A single tryptophan, set in a helix, marks a binding site that also takes in strands and acidic loops of methylmalonyl-CoA epimerase from Pseudomonadota. The binder is a 124-residue nanobody, numbered sequentially along its chain, as is the target. Structures and outcomes alike are computational predictions, and no affinity has been measured.

Target sequence: MSEPISVSGVGQIARTVSDLAQSVAWYSDVLGLRHLYTFGNMAFFECGETRLMLTETEALAPESIVYFSSSDIVGDSNTLIARGVEFVQAPQLVHQHEDGSQEWMGFFNDPDGRPLGLMERRVGN

Starting nanobody: QVQLQESGGGLVQAGGSLRLSCAASGRTESLVAMGWFRQAPGKEREFVAAIGLNGSYRYDADSVKGRFAISRDNAKNTVYLQMNSLKPEDTAVYYCAAQLTYRLFRKEKYYDYWGQGTQVTVSS

Structure prediction before any mutation:
């Protein structure tokens, strides 16, 4: 009999940045994530149960888009826009489930001009 | 529709200090960051310092860290560059610049508005 693997979730996401000091300030002061610590060319943020790691490098690579969960995607996007964040797609309904709940998503750029997502699942009325 | 005007340049002896000012006028409510670049004769324009206008964070180039300080007067839409312990290699035209969207501070291509420049000359 084979033993099952025990993977249960995403423990950490790594994302490359070209300027660590500026990106740390942006993730903490603009996005409002809690900065945990910085070691050398790596910085770490609390993001629910998943840790976000920024790694400074000149050679930015294509990366998966990280979608941050929001409890008020319209309000949060307006706040981010007021803080100078460039939205490439404003928050909008992308899917409605059979139970009436809605998936909302928007997309914005980080300081390197690469996309991040904002998402909210709204409960059916 | 934003104009930037630098002032405060001049001649100063090595070891001295100057304070540069940059006043923004026009539709300034859309600005999210302002900064300073400099260009010495025969060299490319280089980043000096920048400050985010909607937060408290700032970033200095390594070559001026500890000697230069950028600050802002919120009431006047003005940023300042305090330059201390000046060296002859700080001699350059200093340009103010502003961003409409948050992008990398050290990349001049991400600045939407530029001032005319002010000369700083540091003699030995």
């Amino acid at each position: 009999m084979s033993e099952p693997i025990s993977v249960s979730g995403v423990g950490q996401i790594a994302r490359t940045v070209s300027d660590l000091a500026q990106s740390v300030a942006w993730y903490s002061d603009v996005l409002g994530l809690r900065h945990l610590y910085t070691f050398g060319n790596m910085a770490f943020f609390e993001c629910g149960e998943t840790r976000l790691m920024l790694t400074e490098t000149e050679a930015l690579a294509p990366e998966s888009i990280v979608y941050f969960s929001s409890s008020d995607i319209v309000g949060d996007s307006n706040t981010l826009i007021a803080r100078g964040v460039e939205f490439v797609q404003a928050p909008q309904l992308v899917h409605q489930h059979e139970d009436g709940s809605q998936e909302w998503m928007g997309f914005f750029n980080d300081p390197d001009g690469r996309p991040l997502g904002l998402m909210e699942r709204r409960v059916g009325n | 529709q934003v104009q930037l005007q630098e002032s405060g340049g001049g001649l100063v002896q090595a070891g001295g200090s100057l304070r540069l000012s940059c006043a923004a006028s026009g539709r300034t409510e859309s600005l999210v960051a302002m900064g300073w670049f400099r260009q010495a004769p025969g060299k490319e324009r280089e980043f000096v310092a920048a400050i985010g206008l909607n937060g408290s964070y700032r970033y200095d180039a390594d070559s001026v860290k500890g000697r230069f300080a950028i600050s802002r007067d919120n009431a006047k839409n003005t940023v300042y560059l305090q330059m201390n312990s000046l060296k002859p290699e700080d001699t350059a035209v200093y340009y103010c610049a502003a961003q409409l969207t948050y992008r990398l501070f050290r990349k001049e291509k991400y600045y939407d508005y530029w001032g005319q420049g002010t000369q700083v000359t540091v003699s030995s």

Target residues are always marked as such; all others belong to the nanobody. In the starting model, CDR3 supplies most of the interface. Y102 lies against target W26, V30, R83 and G84, the backbones of R103 and F105 hydrogen-bond to target Q22, L104 meets target P111, and R106 forms a salt bridge with target D19. From CDR2, Y59 also hydrogen-bonds to target D19. Each step mutates the incumbent, the best design so far, and is compared with it.

Step 1 is V32P+N54G+K107P. V32 in CDR1 rests on target G84, N54 in CDR2 grazes target A82, R83 and G84, and K107 in CDR3 has no stable partner. Predicted affinity falls sharply, and no reliable binding mode emerges. Two prolines and a glycine may disturb the loop conformations, although their effects cannot be separated.

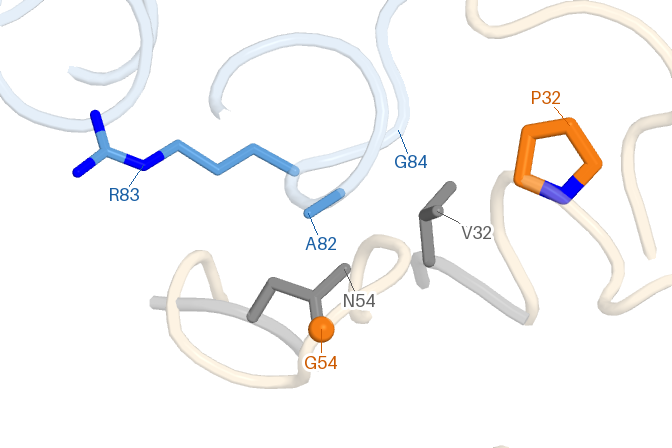
N54G and V32P near target A82, R83 and G84, with old side chains in gray, new ones in orange and target residues in blue. Here and below, any dashes link polar atoms that lie close in one sampled model; the text follows the consensus of the predictions, so the two can differ.

Step 2, G52R+S56N+R58T, alters CDR2 residues that make no lasting contact with the target. The set is predicted to be strongly deleterious, and the nanobody cannot be placed with confidence. One possibility is that arginine needs room that glycine leaves unfilled.

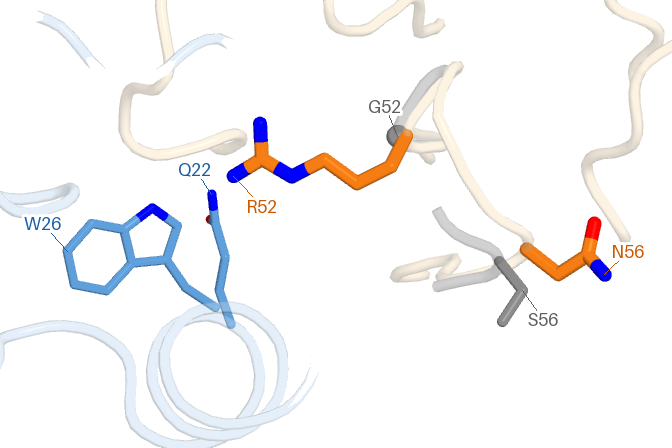
G52R and S56N, overlaid on the earlier design's pose, with target Q22 and W26.

Step 3 introduces G55S at another CDR2 position without a steady partner. Predicted affinity is lower. The serine finds no partner either, while R106 gains packing on target D19 and L104 loses it on target D112. These distant shifts do not clearly explain the loss.

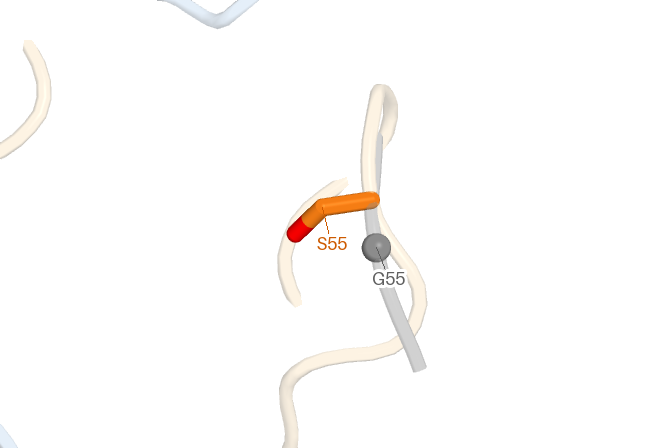
G55S, with no target residue near enough to draw.

Step 4 is N54I+Y57F+K109E. N54 skims target A82, R83 and G84, Y57 rests on target A25, and K109 in CDR3 has no regular contact. The combination is predicted to boost binding and becomes the incumbent. I54 packs against target R83, and F57 spreads over target A21, Q22 and A25, while E109 stays unengaged. Packing by V32, T101 and L104 recedes at target G84, E86 and D112, respectively. Better nonpolar coverage of the target helices is a plausible cause, but no mutation is isolated.

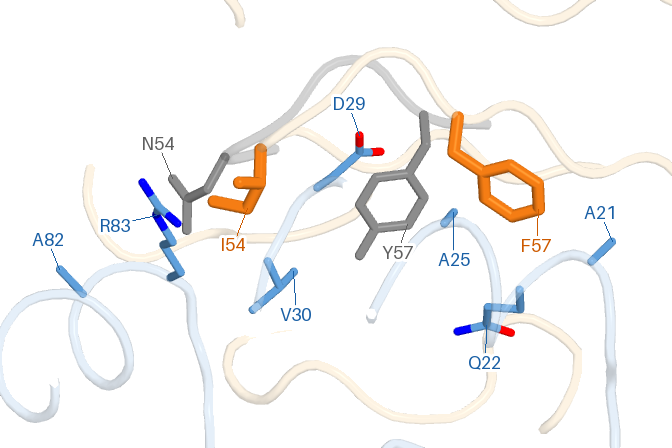
Y57F and N54I among target A21, Q22, A25 and R83.

Step 5, L104F, replaces a leucine that packs on target P111 and shares a backbone hydrogen bond with it. Predicted affinity drops steeply. No dependable pose remains, which suggests that the rigid ring fits poorly where leucine sits.

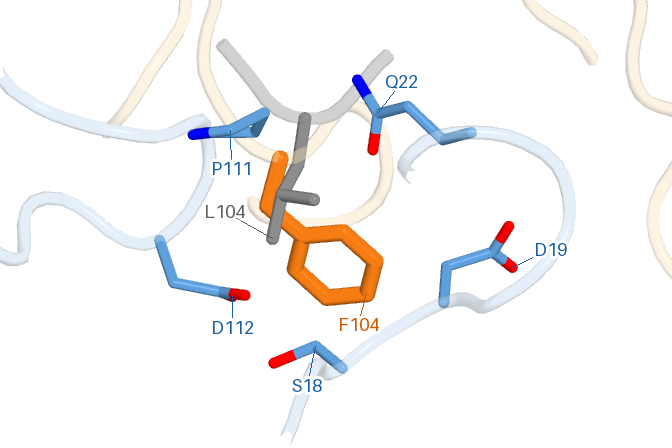
L104F beside target D19, Q22, P111 and D112.

Step 6 combines I54Q+T101H+R103Q+L104Q. I54 lies on target R83, and T101 brushes target G84 and E86. R103 and L104 both pack on and hydrogen-bond to target P111, and the R103 backbone also bonds to target Q22. The mutations are predicted to diminish binding greatly, leaving no credible complex. Losing nonpolar packing at several places together may be responsible.

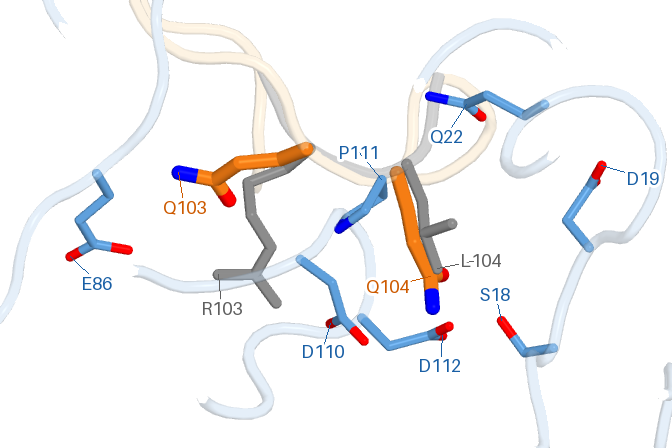
L104Q and R103Q, superposed on the earlier design's pose, near target Q22, E86, P111 and D112.

Step 7 is V32P+I54S+Q99L. V32 now only skirts target R83 and G84, I54 packs on target R83, and Q99 in CDR3 has no steady contact. The result is predicted to be neutral. P32 settles on target G84, S54 and L99 are unengaged, and Y102 takes over from R103 in packing on target P111. Unless the mutations offset one another, the I54 contact is dispensable, and V32P alone is unlikely to account for step 1.

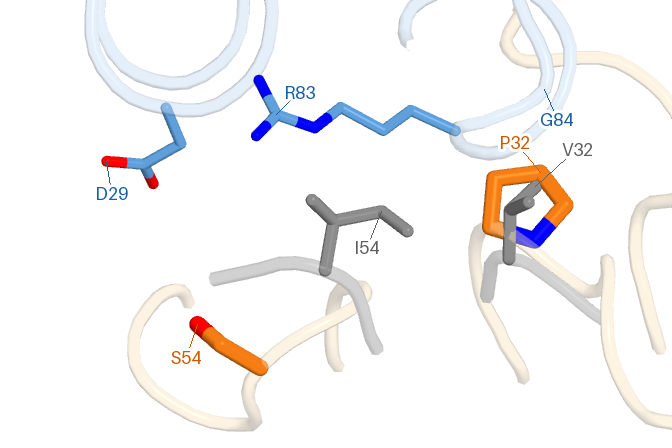
V32P and I54S near target D29, R83 and G84.

Step 8 returns to G55S, with the glycine now just reaching target D29. Predicted affinity is essentially unchanged. S55 packs on target D29, and Y102 picks up target P111. The contrast with step 3 suggests that the effect of this serine depends on its surroundings.

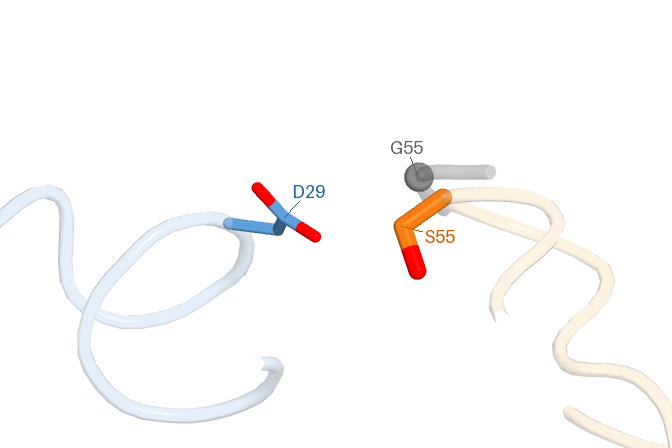
G55S next to target D29.

In step 9, G55R puts a long, basic side chain in place of the same glycine at the edge of target D29. It too is predicted to be neutral. R55 packs on the aspartate without forming a salt bridge, so opposite charges in proximity appear insufficient here.

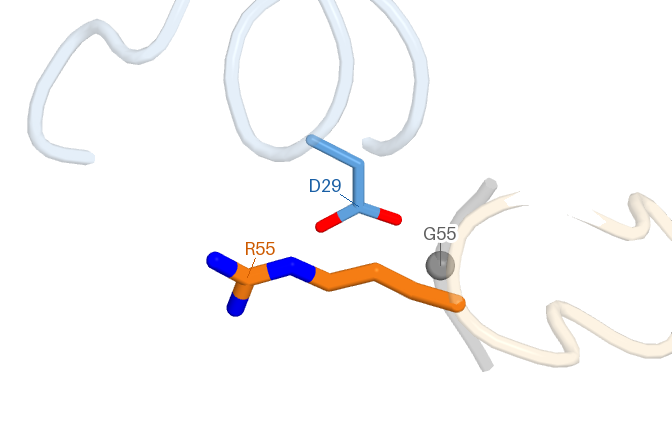
G55R alongside target D29.

Step 10, F57Q, removes the ring that covers target A21, Q22 and A25. Predicted affinity falls. Q57 keeps target A25 and hydrogen-bonds to target D29, and Y102 gains target P111, but position 57 no longer reaches target A21 or Q22. An exposed hydrogen bond, which competes with water, is probably poor compensation for broad aromatic packing.

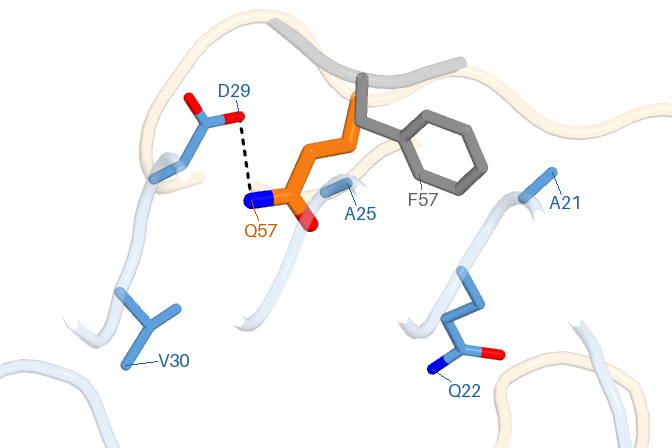
F57Q with target A21, Q22, A25 and D29.

Step 11 is R106K, at an arginine that both packs on target D19 and pairs with its charge. The exchange is predicted to be neutral. Lysine gives up the packing but keeps the salt bridge, implying that either positive side chain can serve.

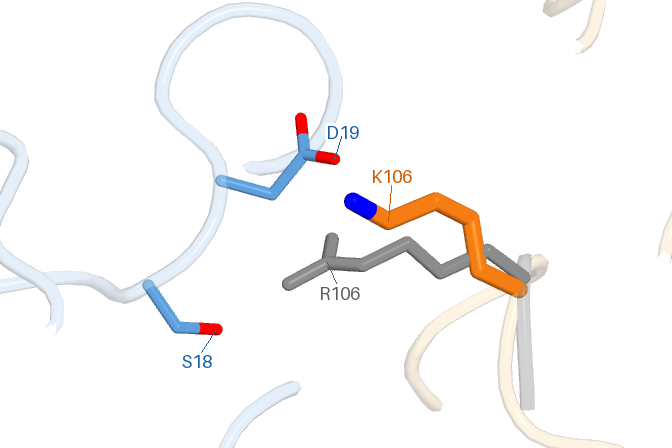
R106K facing target S18 and D19.

Step 12, L104R, again replaces the leucine held against target P111 by packing and a backbone hydrogen bond. Predicted affinity is much lower. R104 retains the backbone bond, hydrogen-bonds to target S18, and packs on and forms a salt bridge with target D112; T101 and R103 also engage target E86. However, position 104 no longer packs on target P111, F57 leaves target A21 and Q22, and Y59 loses its hydrogen bond to target D19. The new polar contacts seem to come at the cost of the overall fit.

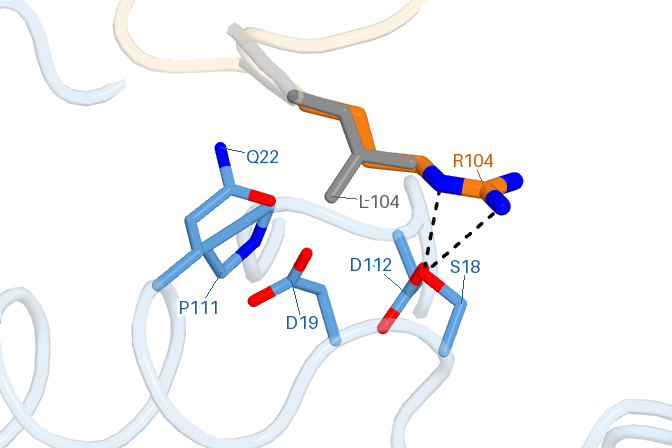
L104R amid target S18, D19, P111 and D112.

Step 13 is G55S+S56D+L100K+R106K. G55 and L100 lightly touch target D29 and G84, respectively, S56 has no steady partner, and R106 pairs with target D19. This is predicted to be highly deleterious. K106 keeps the salt bridge, but S55, D56 and K100 are unengaged. T101 and Y102 add packing, while F57 loses target A21 and R103 stops packing on target P111. Since G55S and R106K are each neutral on this incumbent, suspicion falls on the new charges at 56 and 100, or on the combination.

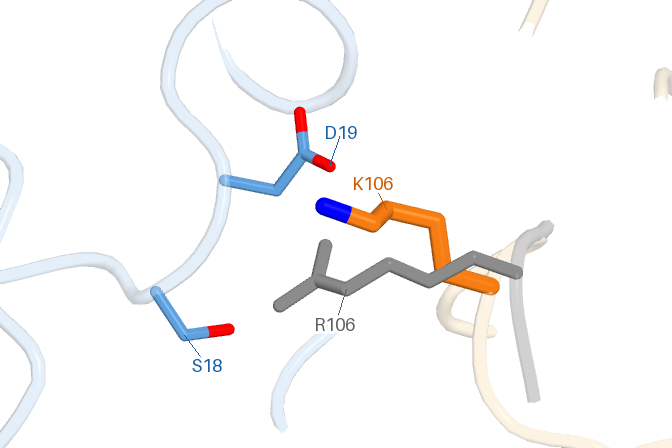
R106K with target S18 and D19.

Step 14 places proline at the leucine that packs on and bonds to target P111. L104P is predicted to diminish binding severely, and no trustworthy pose is found. Proline has no amide hydrogen to donate and restricts the backbone, either of which could upset the pairing with this target loop.

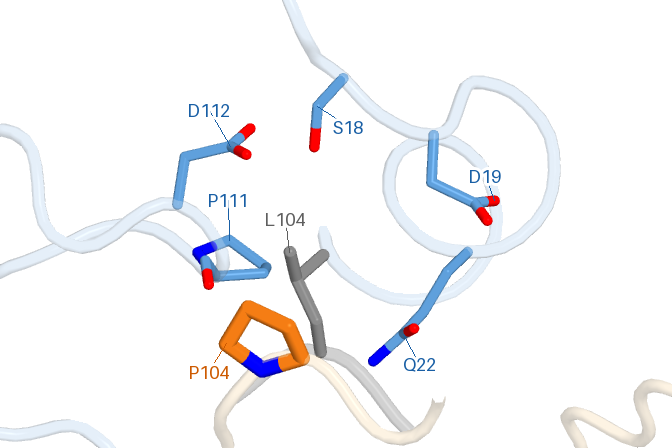
L104P, laid over the earlier design's pose, near target Q22, P111 and D112.

Step 15, L100T, changes a CDR3 residue in marginal contact with target G84. Predicted affinity rises, and the variant becomes the incumbent. T100 touches target G84 just as lightly, so the contacts do not explain the gain. A smaller, β-branched residue may better support the loop's shape.

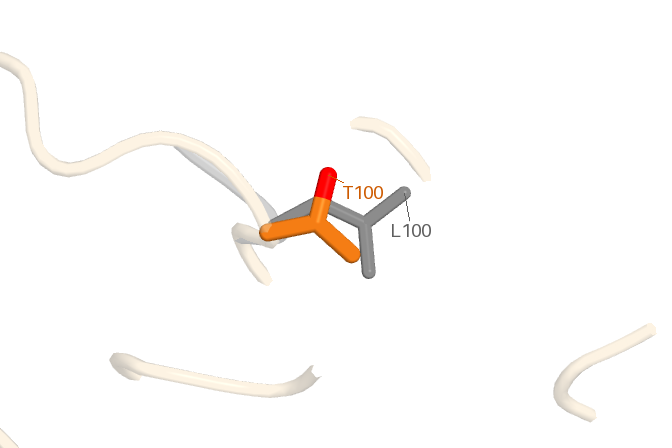
L100T, with no target residue close enough to be shown.

Step 16 is G55S+T100K+T101V+F105L. G55 grazes target D29, T100 and T101 graze target G84, and T101 also brushes target E86. F105 packs on target Q22 and bonds to it through the backbone. Predicted affinity falls a long way. Yet L105 preserves both interactions, S55 packs on target D29 and V101 on target E86, and only K100 loses touch. The contacts offer little explanation. Lysine at 100 recurs from step 13, making it a suspect, though it is never tested alone.

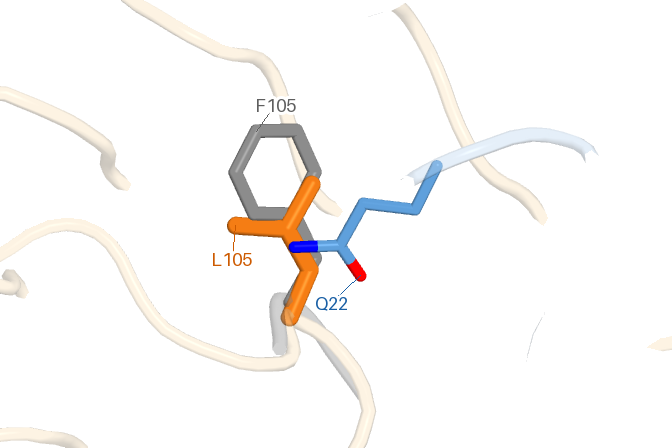
F105L against target Q22.

Step 17 is G52S+G55S+Y110N+D112N. Of these nanobody residues, only G55 reaches the target, and only faintly, at target D29. The set is predicted to be beneficial and is carried forward as the incumbent. S55 now both packs on and hydrogen-bonds to target D29, while S52, N110 and N112 make no steady contact. Y102 gains packing on target G84, and R103 trades its hydrogen bond to target P111 for a salt bridge with target E86. Because G55S alone has shown no benefit, its companions may help by adjusting the loops, but credit belongs to the group.

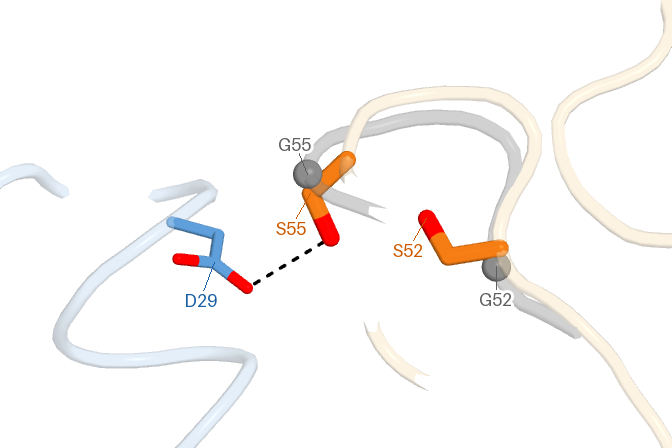
G55S and G52S, with target D29.

Step 18 applies L104F to the new incumbent, whose leucine still packs on target P111 and shares a backbone hydrogen bond with it. Predicted affinity is lower. F104 touches target D19, Q22, P111 and D112, but the backbone bond disappears and Y102 loses target V30. The ring apparently pushes the loop out of register despite touching more of the target.

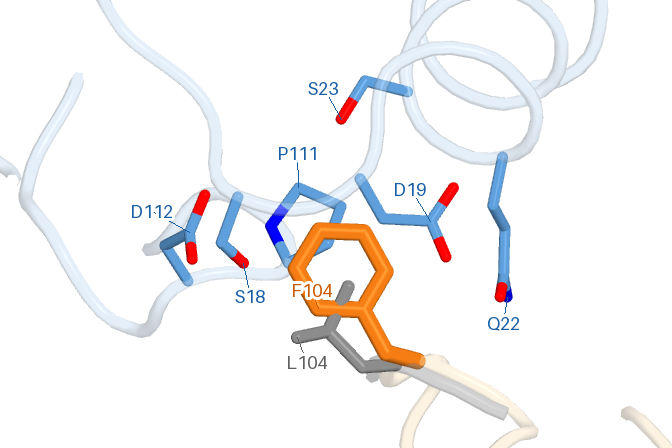
L104F surrounded by target D19, Q22, P111 and D112.

The best design overall comes from step 17 and carries G52S+N54I+G55S+Y57F+L100T+K109E+Y110N+D112N. Its interface is modelled with confidence, and its predicted affinity is much higher than that of the starting nanobody.

Final nanobody: QVQLQESGGGLVQAGGSLRLSCAASGRTESLVAMGWFRQAPGKEREFVAAISLISSFRYDADSVKGRFAISRDNAKNTVYLQMNSLKPEDTAVYYCAAQTTYRLFRKEENYNYWGQGTQVTVSS

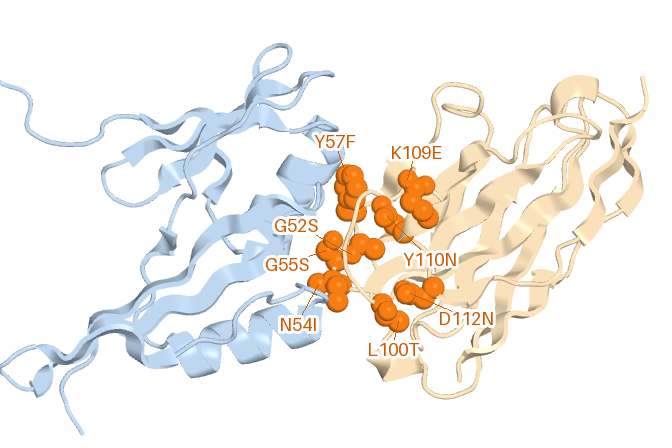
The final complex, with the target in pale blue, the nanobody in pale orange and side chains that differ from the start as orange spheres.

The predictions favor keeping the CDR3 core from Y102 to R106. Y102, never mutated here, lays its ring on target W26 and V30 and pairs through the backbone with target G84. The backbones of R103 and F105 hold target Q22, and the R103 side chain reaches target E86. Position 104 favors leucine, packed on target P111 with its backbone hydrogen bond intact. Position 106 accepts arginine or lysine opposite target D19, which Y59 also engages.

In CDR2, the models favor an aromatic ring at 57 over target A21, Q22 and A25. Isoleucine at 54 fits against target R83 but appears replaceable, and serine at 55 can bond to target D29 in a suitable background. Away from the core, threonine is preferred to leucine at 100. The predictions argue against aromatic, basic or proline residues at 104 and, less certainly, lysine at 100. They also disfavor giving up nonpolar packing on the target helix or target P111 in exchange for additional polar contacts.